The target is DNA-deoxyinosine glycosylase from Reinekea.

Target sequence: MSDLIQSFSVASGKAPTTLILGSIPGVASLEASQYYAHPRNAFWPIVCAYYGIDINQDYNVRLEQLNQNGVALWDVLKNAERKGSLDSAIKKHSIIANPIDQWLATQERVKKILLNGGTAKKEFMRHFASYIKNRDIDVIACPSTSPAYAAMRFEEKQQRWHAALSKC

Starting nanobody, numbered sequentially along the chain: QVQLQESGGGLVQAGGSLRLSCAASGSTSSINVMGWYRQAPGKQRELVAAISSGGITDYANSVKGRFTISRDNAANTVYLQMNSLKPEDTAVYYCNVLALYRGRPAKEYWGQGTQVTVSS

Predicted starting complex, target first:
Amino acid sequence: MSDLIQSFSVASGKAPTTLILGSIPGVASLEASQYYAHPRNAFWPIVCAYYGIDINQDYNVRLEQLNQNGVALWDVLKNAERKGSLDSAIKKHSIIANPIDQWLATQERVKKILLNGGTAKKEFMRHFASYIKNRDIDVIACPSTSPAYAAMRFEEKQQRWHAALSKC
Amino acid sequence: QVQLQESGGGLVQAGGSLRLSCAASGSTSSINVMGWYRQAPGKQRELVAAISSGGITDYANSVKGRFTISRDNAANTVYLQMNSLKPEDTAVYYCNVLALYRGRPAKEYWGQGTQVTVSS
Repeated sequence: MSDLIQSFSVASGKAPTTLILGSIPGVASLEASQYYAHPRNAFWPIVCAYYGIDINQDYNVRLEQLNQNGVALWDVLKNAERKGSLDSAIKKHSIIANPIDQWLATQERVKKILLNGGTAKKEFMRHFASYIKNRDIDVIACPSTSPAYAAMRFEEKQQRWHAALSKC
Repeated sequence: QVQLQESGGGLVQAGGSLRLSCAASGSTSSINVMGWYRQAPGKQRELVAAISSGGITDYANSVKGRFTISRDNAANTVYLQMNSLKPEDTAVYYCNVLALYRGRPAKEYWGQGTQVTVSS
């Protein structure tokens, strides 16, 4: 039996410069109502180390501090059917994308989009490639922070993410 | 750098209980996820349980309902309460932590391991 999954709304401060996109929330994130909540997800360690954010603060405080650094969080998919927690279990006919192009049109300072994992990359390009090709926005694919992506060690994921975060 | 001190392993009869602990010490701004992995002879190291600083847990299916992970954030110490132990739980148990540093990349640390042996 598959579940209908609905992603969270965009989490942003007033004038973001960077948008980070996952594909759709995993089970732990849905249960906690938090982006990247799985305890072994590398996302929060990586961004907290980069921006000097105390990771042990409550989620809402960590998120606010990330937003204050110009980083907005969202997912490419608004709705999808999925059996379990893996992106590979997403039923393709069920996919509805978030209106990222409409949001970006209101966000003059966003110059960089980081795509968290292969599904986010694939789906973003499928839905938004035409929109971004005439825009001055860097789109950077990053290794998945999901614990399911075990082929890459944490230190290499961190190095690649920190390089993407630092790119002007 | 972080040093990990594991304790609580040993020999126990099937159906018994053990409590492992692992204290993290040294220079760090904070400790993020703490967890336990295990490795039996001839097998790959596998996750047993992990816990975030906020108390969100992750358990291997083989231990759900029998093992409980907890942590004391003030002491930077993680515990594994192992109940209803089975011979299949026999392994070296390793503590694992992810340490964050101000202005530097986060770093993963592993303990030396503590033996748990469950006899029938």

All structures and effects described here are model predictions, and none has been checked by experiment.

The first candidate is Thr57Val/Ala106Ser. In the binder, CDR2 Thr57 grazes target Pro39, while CDR3 Ala106 rests on target Phe154 and hydrogen-bonds through its backbone to Gln158. With the starting design as the baseline, the pair sharply lowers predicted affinity. No reliable binding mode emerges, so neither mutation can be blamed, and the start remains the working design.

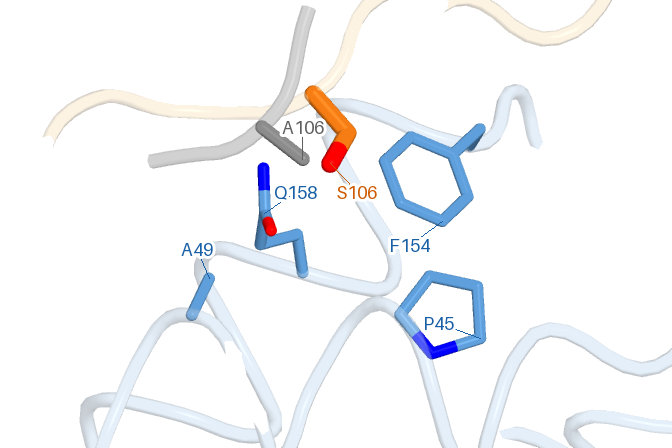
Ala106Ser near target Pro45, Ala49, Phe154 and Gln158, with the old side chain gray, the new one orange and target residues blue. These views use one predicted model apiece and draw its polar contacts as dashes; the text goes by what most predictions agree on, which may be fewer bonds.

Ile31Val/Arg104Tyr changes CDR1 Ile31, whose backbone hydrogen-bonds to target Asn56, and CDR3 Arg104, which brushes target Ala49. The pair is predicted to be unfavorable for binding and is dropped. Val31 loses the hydrogen bond, and Tyr104 gets no more purchase on Ala49 than arginine does.

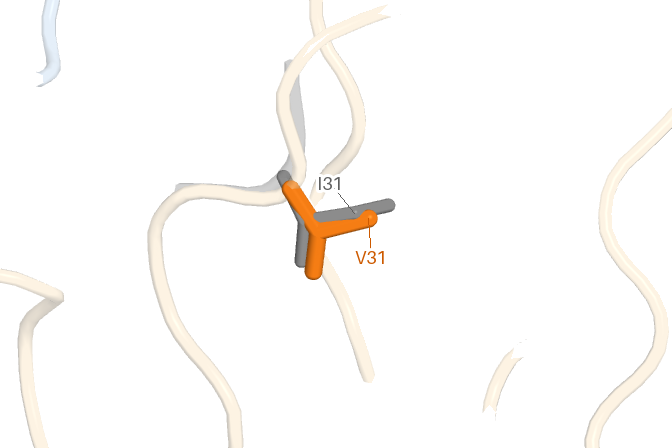
Ile31Val, with no target residue near enough to be drawn.

Ile56Trp/Asp58Glu alters CDR2, where Ile56 lies against target Pro39 and Asp58 touches target His38 and forms a salt bridge with Arg40. Note on this pair: it leaves predicted affinity about as is, and is not kept. Trp56 still meets Pro39, and Glu58 holds the salt bridge but leaves His38. Elsewhere, binder Pro105 gains target His162 and binder Asn32 loses target Ile55. Keeping the negative charge probably makes the longer acid tolerable.

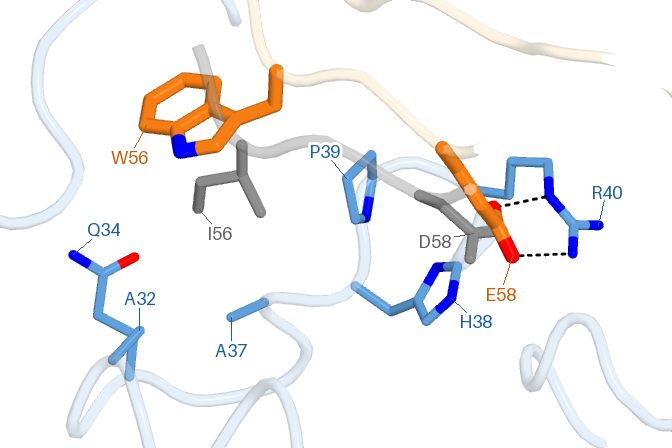
Asp58Glu and Ile56Trp beside target His38, Pro39 and Arg40.

Ile31Val/Ser52Thr again changes the binder residue bonded to target Asn56, this time with CDR2 Ser52, which sits against target Pro39. Relative to the working design, predicted affinity stays near baseline, and neither mutation is retained. Thr52 keeps the proline contact, and Val31 again loses its hydrogen bond. That loss seems tolerable, which casts some suspicion on Arg104Tyr in the earlier pair.

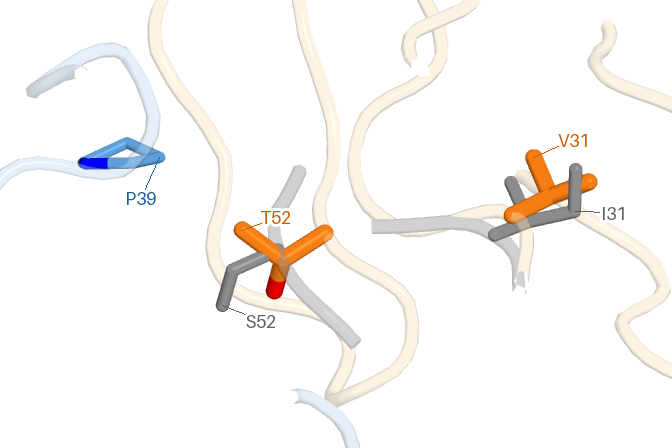
Ser52Thr and Ile31Val, with target Pro39.

Ser29Trp/Thr57Val combines CDR1 Ser29, which has no steady target contact, with Thr57 at the fringe of target Pro39. The pair is favorable for predicted binding and enters the working design. Trp29 spreads over the target loop at Gly52, Ile53 and Asp54, while Val57 stays peripheral and binder Leu100 loses target Pro45. The broad indole ring, covering previously unused surface, is the likelier source of the gain, though it is not tested alone.

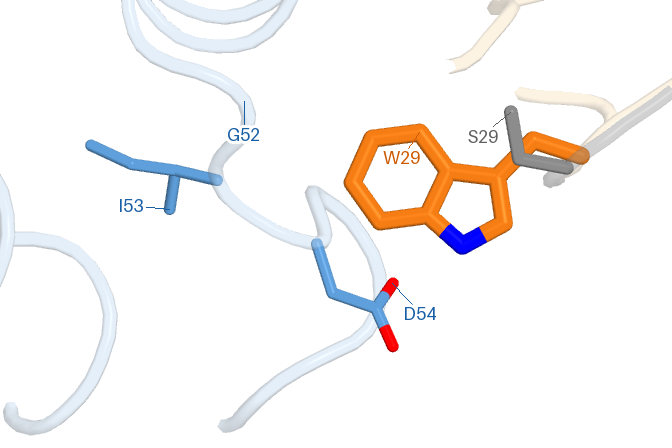
Ser29Trp beside target Gly52, Ile53 and Asp54.

Ser30Arg/Asn32Tyr also lies in CDR1, where Ser30 skims target Ile55 and Asn56, and Asn32 contacts Ile55. Note on these mutations: together they improve predicted affinity, and both are carried forward. Arg30 lies along target Asp54 and Asn56 and forms a salt bridge with Asp54. Tyr32 spans target Ile55 and Pro45, and binder Asp58 gains a hydrogen bond to target His38. Charge pairing and an aromatic ring on a nonpolar patch could both contribute.

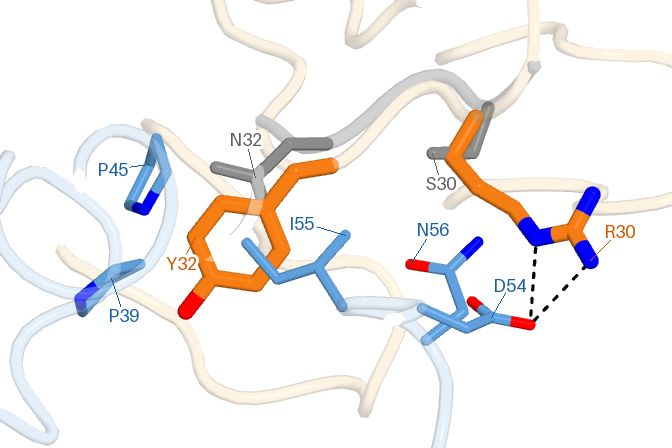
Asn32Tyr and Ser30Arg among target Pro39, Pro45, Asp54, Ile55 and Asn56.

Arg30Tyr/Ile56Tyr replaces the binder's partner for target Asp54 and the isoleucine against target Pro39. Against the working design, it greatly lowers predicted affinity and is discarded. Tyr30 hydrogen-bonds to target Asn56 and Tyr56 keeps Pro39, but the salt bridge is gone. Binder Trp29 slips off target Gly52 and Ile53, and binder Ser52 off Pro39, although binder Glu108 gains target Phe154. Since position 56 has already accepted tryptophan, the lost charge is the stronger suspect.

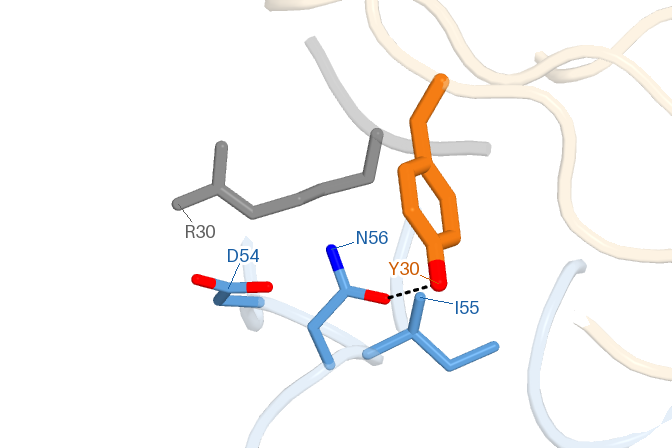
Arg30Tyr beside target Asp54, Ile55 and Asn56.

Ser53Ala/Lys107Trp involves CDR2 Ser53, hydrogen-bonded to target Asn56, and CDR3 Lys107, in faint contact with target Glu155. The pair is predicted to be strongly unfavorable for binding and is dropped. The model cannot place this binder with confidence. Removing the serine hydroxyl may matter, as may trading a positive charge for a bulky ring near an acid.

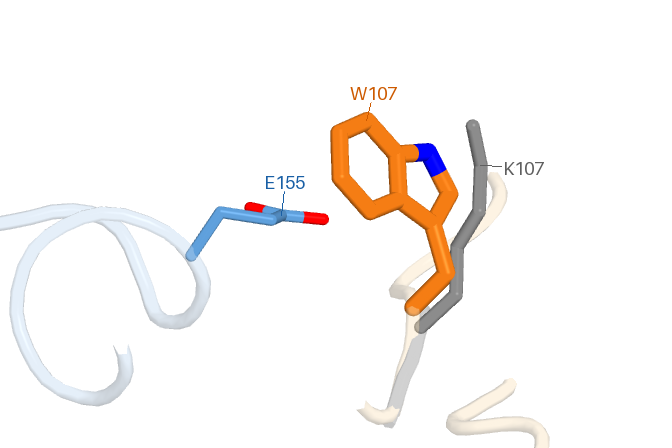
Lys107Trp near target Glu155.

Asp58Gln/Leu98Tyr changes binder Asp58, which engages target His38, Pro39 and Arg40, and CDR3 Leu98, which touches target Pro45 and Phe154. Note on this candidate: it weakens predicted affinity severely, and the working design stands. No dependable complex is obtained. Glutamine cannot supply the charge that both aspartate and glutamate offer Arg40, and tyrosine may crowd the leucine's site.

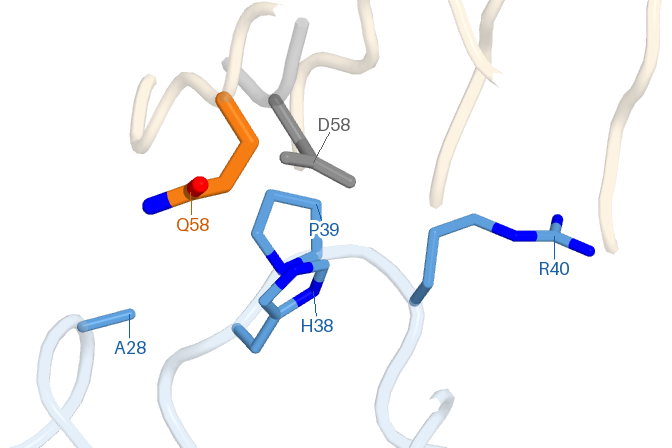
Asp58Gln near target His38, Pro39 and Arg40.

Arg30Ser/Ala106Ser alters binder Arg30, paired with target Asp54, and binder Ala106, next to target Phe154 and Gln158. Predicted affinity falls far below that of the working design, so both are rejected. Ser30 makes only glancing contact with target Ile55 and Asn56. Ser106 keeps the alanine's contacts and even adds a hydrogen bond to Gln158. The missing salt bridge is a plausible cause, but Ala106Ser has now appeared in two poor candidates and may carry its own cost.

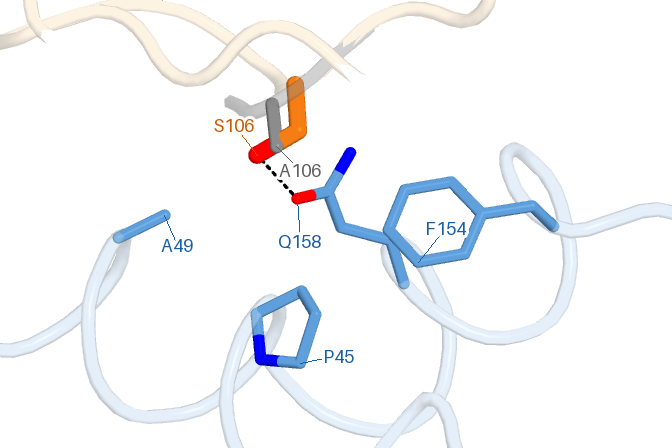
Ala106Ser among target Pro45, Ala49, Phe154 and Gln158.

Trp29Glu/Pro105Thr replaces the binder ring covering target Gly52 to Asp54 and the CDR3 proline against target Gln158. The combination is highly unfavorable for predicted binding and is set aside. Its placement on the target is uncertain. Glutamate would give up the ring's broad surface and could repel Asp54, while threonine might alter the shape of CDR3.

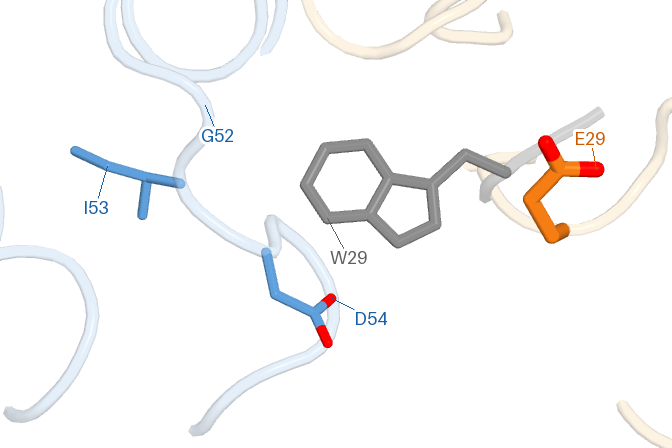
Trp29Glu laid onto the working design's pose, near target Gly52, Ile53 and Asp54.

Tyr32Arg/Ser52Glu changes binder Tyr32, on target Pro45 and Ile55, and binder Ser52, on target Pro39. Note on the pair: it greatly weakens predicted affinity and is not kept. The model finds no convincing arrangement. Both mutations bring long, charged side chains to nonpolar partners, which would probably not repay the cost of shedding water.

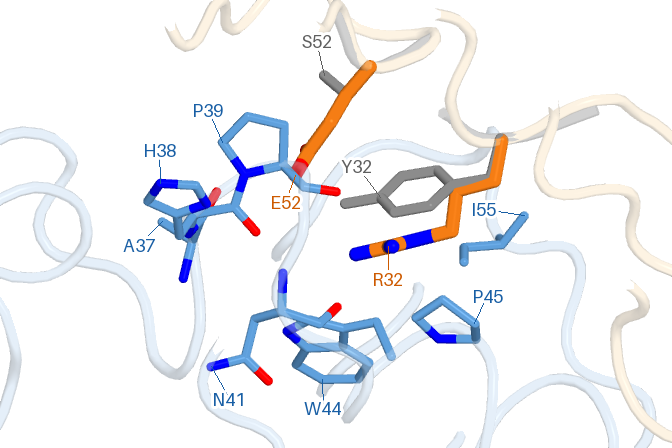
Tyr32Arg and Ser52Glu laid onto the working design's pose, near target Pro39, Pro45 and Ile55.

Ser53Val/Leu98Phe revisits the binder hydroxyl bonded to target Asn56 and the leucine against target Pro45 and Phe154. With the working design as the baseline, it lowers predicted affinity steeply and is discarded. Again there is no trustworthy complex to inspect. Every candidate that removes the Ser53 hydroxyl or puts a ring at 98 has fared badly, though neither change is isolated.

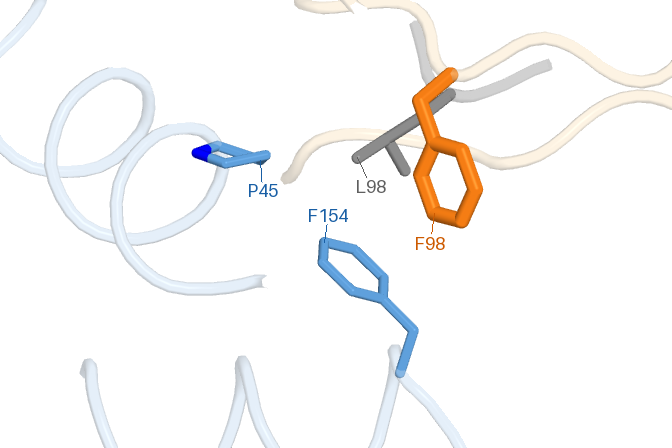
Leu98Phe beside target Pro45 and Phe154.

Val33Thr/Pro105His changes CDR1 Val33, against target Pro39, and binder Pro105, against target Gln158. The pair is predicted to be favorable for binding and joins the working design. Thr33 keeps the proline contact and adds a hydrogen bond to its backbone, while His105 only brushes target Ala49 and Gln158. Binder Arg30 gains target Ile55, the backbone of binder Ile31 bonds to target Asn56, and binder Ala50 meets Pro39 as Ile56 leaves it. Threonine offers the clearer explanation, adding a hydroxyl within a valine-like shape, but histidine may contribute.

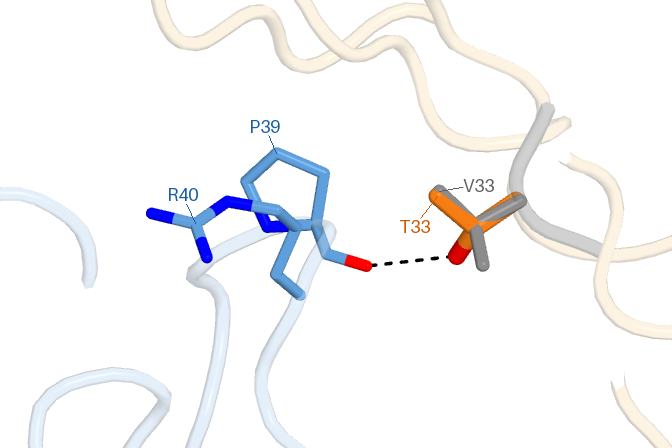
Val33Thr beside target Pro39 and Arg40.

Ile31Leu/Tyr32Glu alters binder Ile31, with its backbone bond to target Asn56, and binder Tyr32, on target Pro45 and Ile55. Note on these mutations: they weaken predicted affinity considerably and are rejected. Leu31 loses the hydrogen bond, and Glu32 reaches only Ile55. Binder Thr33, Ala50 and Asp58 all lose packing against target Pro39, although binder Ile56 regains it. A charge in place of the ring probably unsettles this nonpolar region.

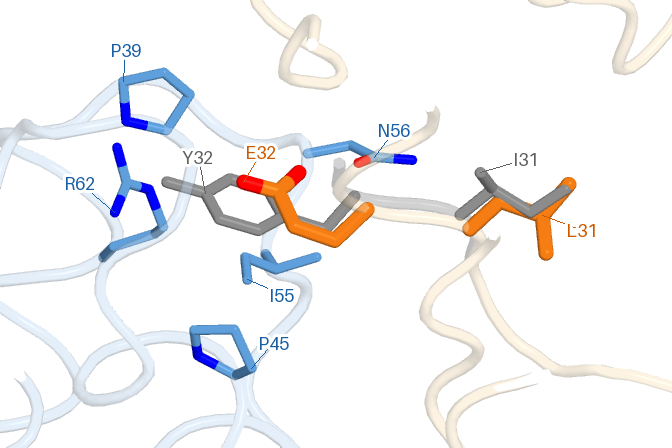
Tyr32Glu and Ile31Leu near target Pro39, Pro45, Ile55 and Asn56.

Trp29Ser/His105Tyr changes binder Trp29, over target Gly52 to Asp54, and binder His105, loosely beside target Ala49 and Gln158. Compared with the working design, it lowers predicted affinity and is dropped. Ser29 makes no lasting contact, binder Arg30 loses target Ile55 and Asn56, and binder Arg104 loses target Tyr50. Tyr105 settles on Gln158 and binder Ala106 gains target Pro45, apparently too little to replace the tryptophan.

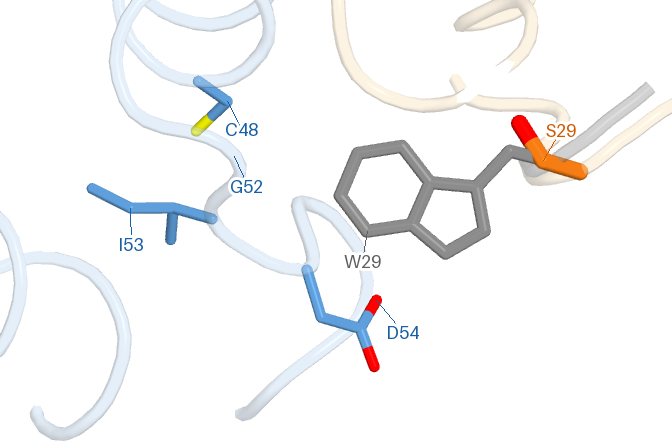
Trp29Ser near target Cys48, Gly52, Ile53 and Asp54.

Tyr32Asn/Val57Thr restores two starting residues, replacing binder Tyr32 on target Pro45 and Ile55 and binder Val57 at the edge of target Pro39. The reversion is strongly unfavorable for predicted binding and is not adopted. Asn32 keeps only Ile55, and Thr57 is as peripheral as valine. Binder Arg30 loses target Ile55 and Asn56, and binder Ile56 replaces Ala50 on Pro39. The tyrosine seems the larger loss, and it may also help seat its neighbors.

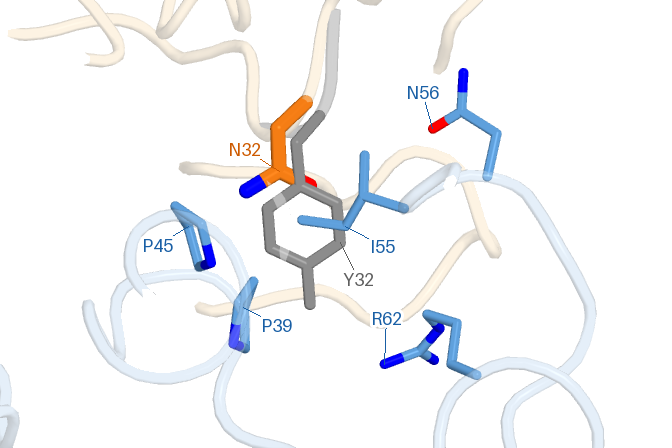
Tyr32Asn among target Pro39, Pro45, Ile55 and Asn56.

The best design overall carries Ser29Trp/Ser30Arg/Asn32Tyr/Val33Thr/Thr57Val/Pro105His. It is predicted to bind far better than the start, with a confidently modelled interface.

Final sequence: QVQLQESGGGLVQAGGSLRLSCAASGSTWRIYTMGWYRQAPGKQRELVAAISSGGIVDYANSVKGRFTISRDNAANTVYLQMNSLKPEDTAVYYCNVLALYRGRHAKEYWGQGTQVTVSS

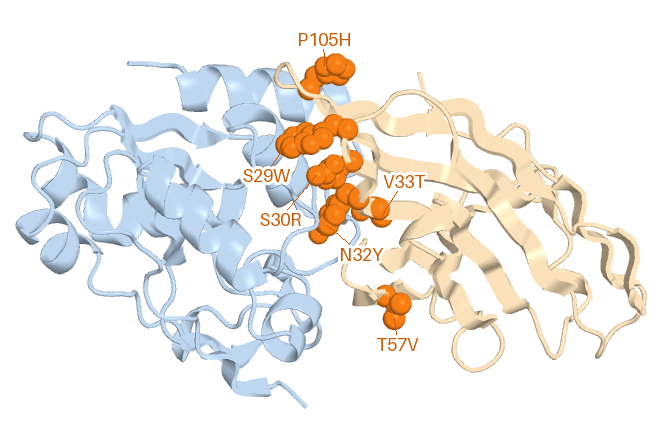
The final complex, with the target pale blue, the binder pale orange and the side chains that differ from the start as orange spheres.

Against this target, the predictions favor a CDR1 that covers the loop from Gly52 to Asn56 and reaches Pro39 and Pro45. That means a broad aromatic at binder position 29, arginine at 30 for target Asp54, tyrosine at 32 across target Pro45 and Ile55, and threonine at 33 for the backbone of target Pro39. In CDR2, they favor a small residue at 52, serine at 53 for target Asn56, and an acid at 58 for target Arg40. In CDR3, binder Leu98, Leu100 and Ala106 supply nonpolar contact around target Pro45, Cys48 and Phe154, and binder Arg104 bonds with target Tyr50 and His162.

The predictions argue against charges at binder positions 32 and 52, an acid at 29, rings at 98, serine at 106, and loss of either salt bridge or the Ser53 hydroxyl. Because all mutations are made in pairs, each single-position preference remains an inference.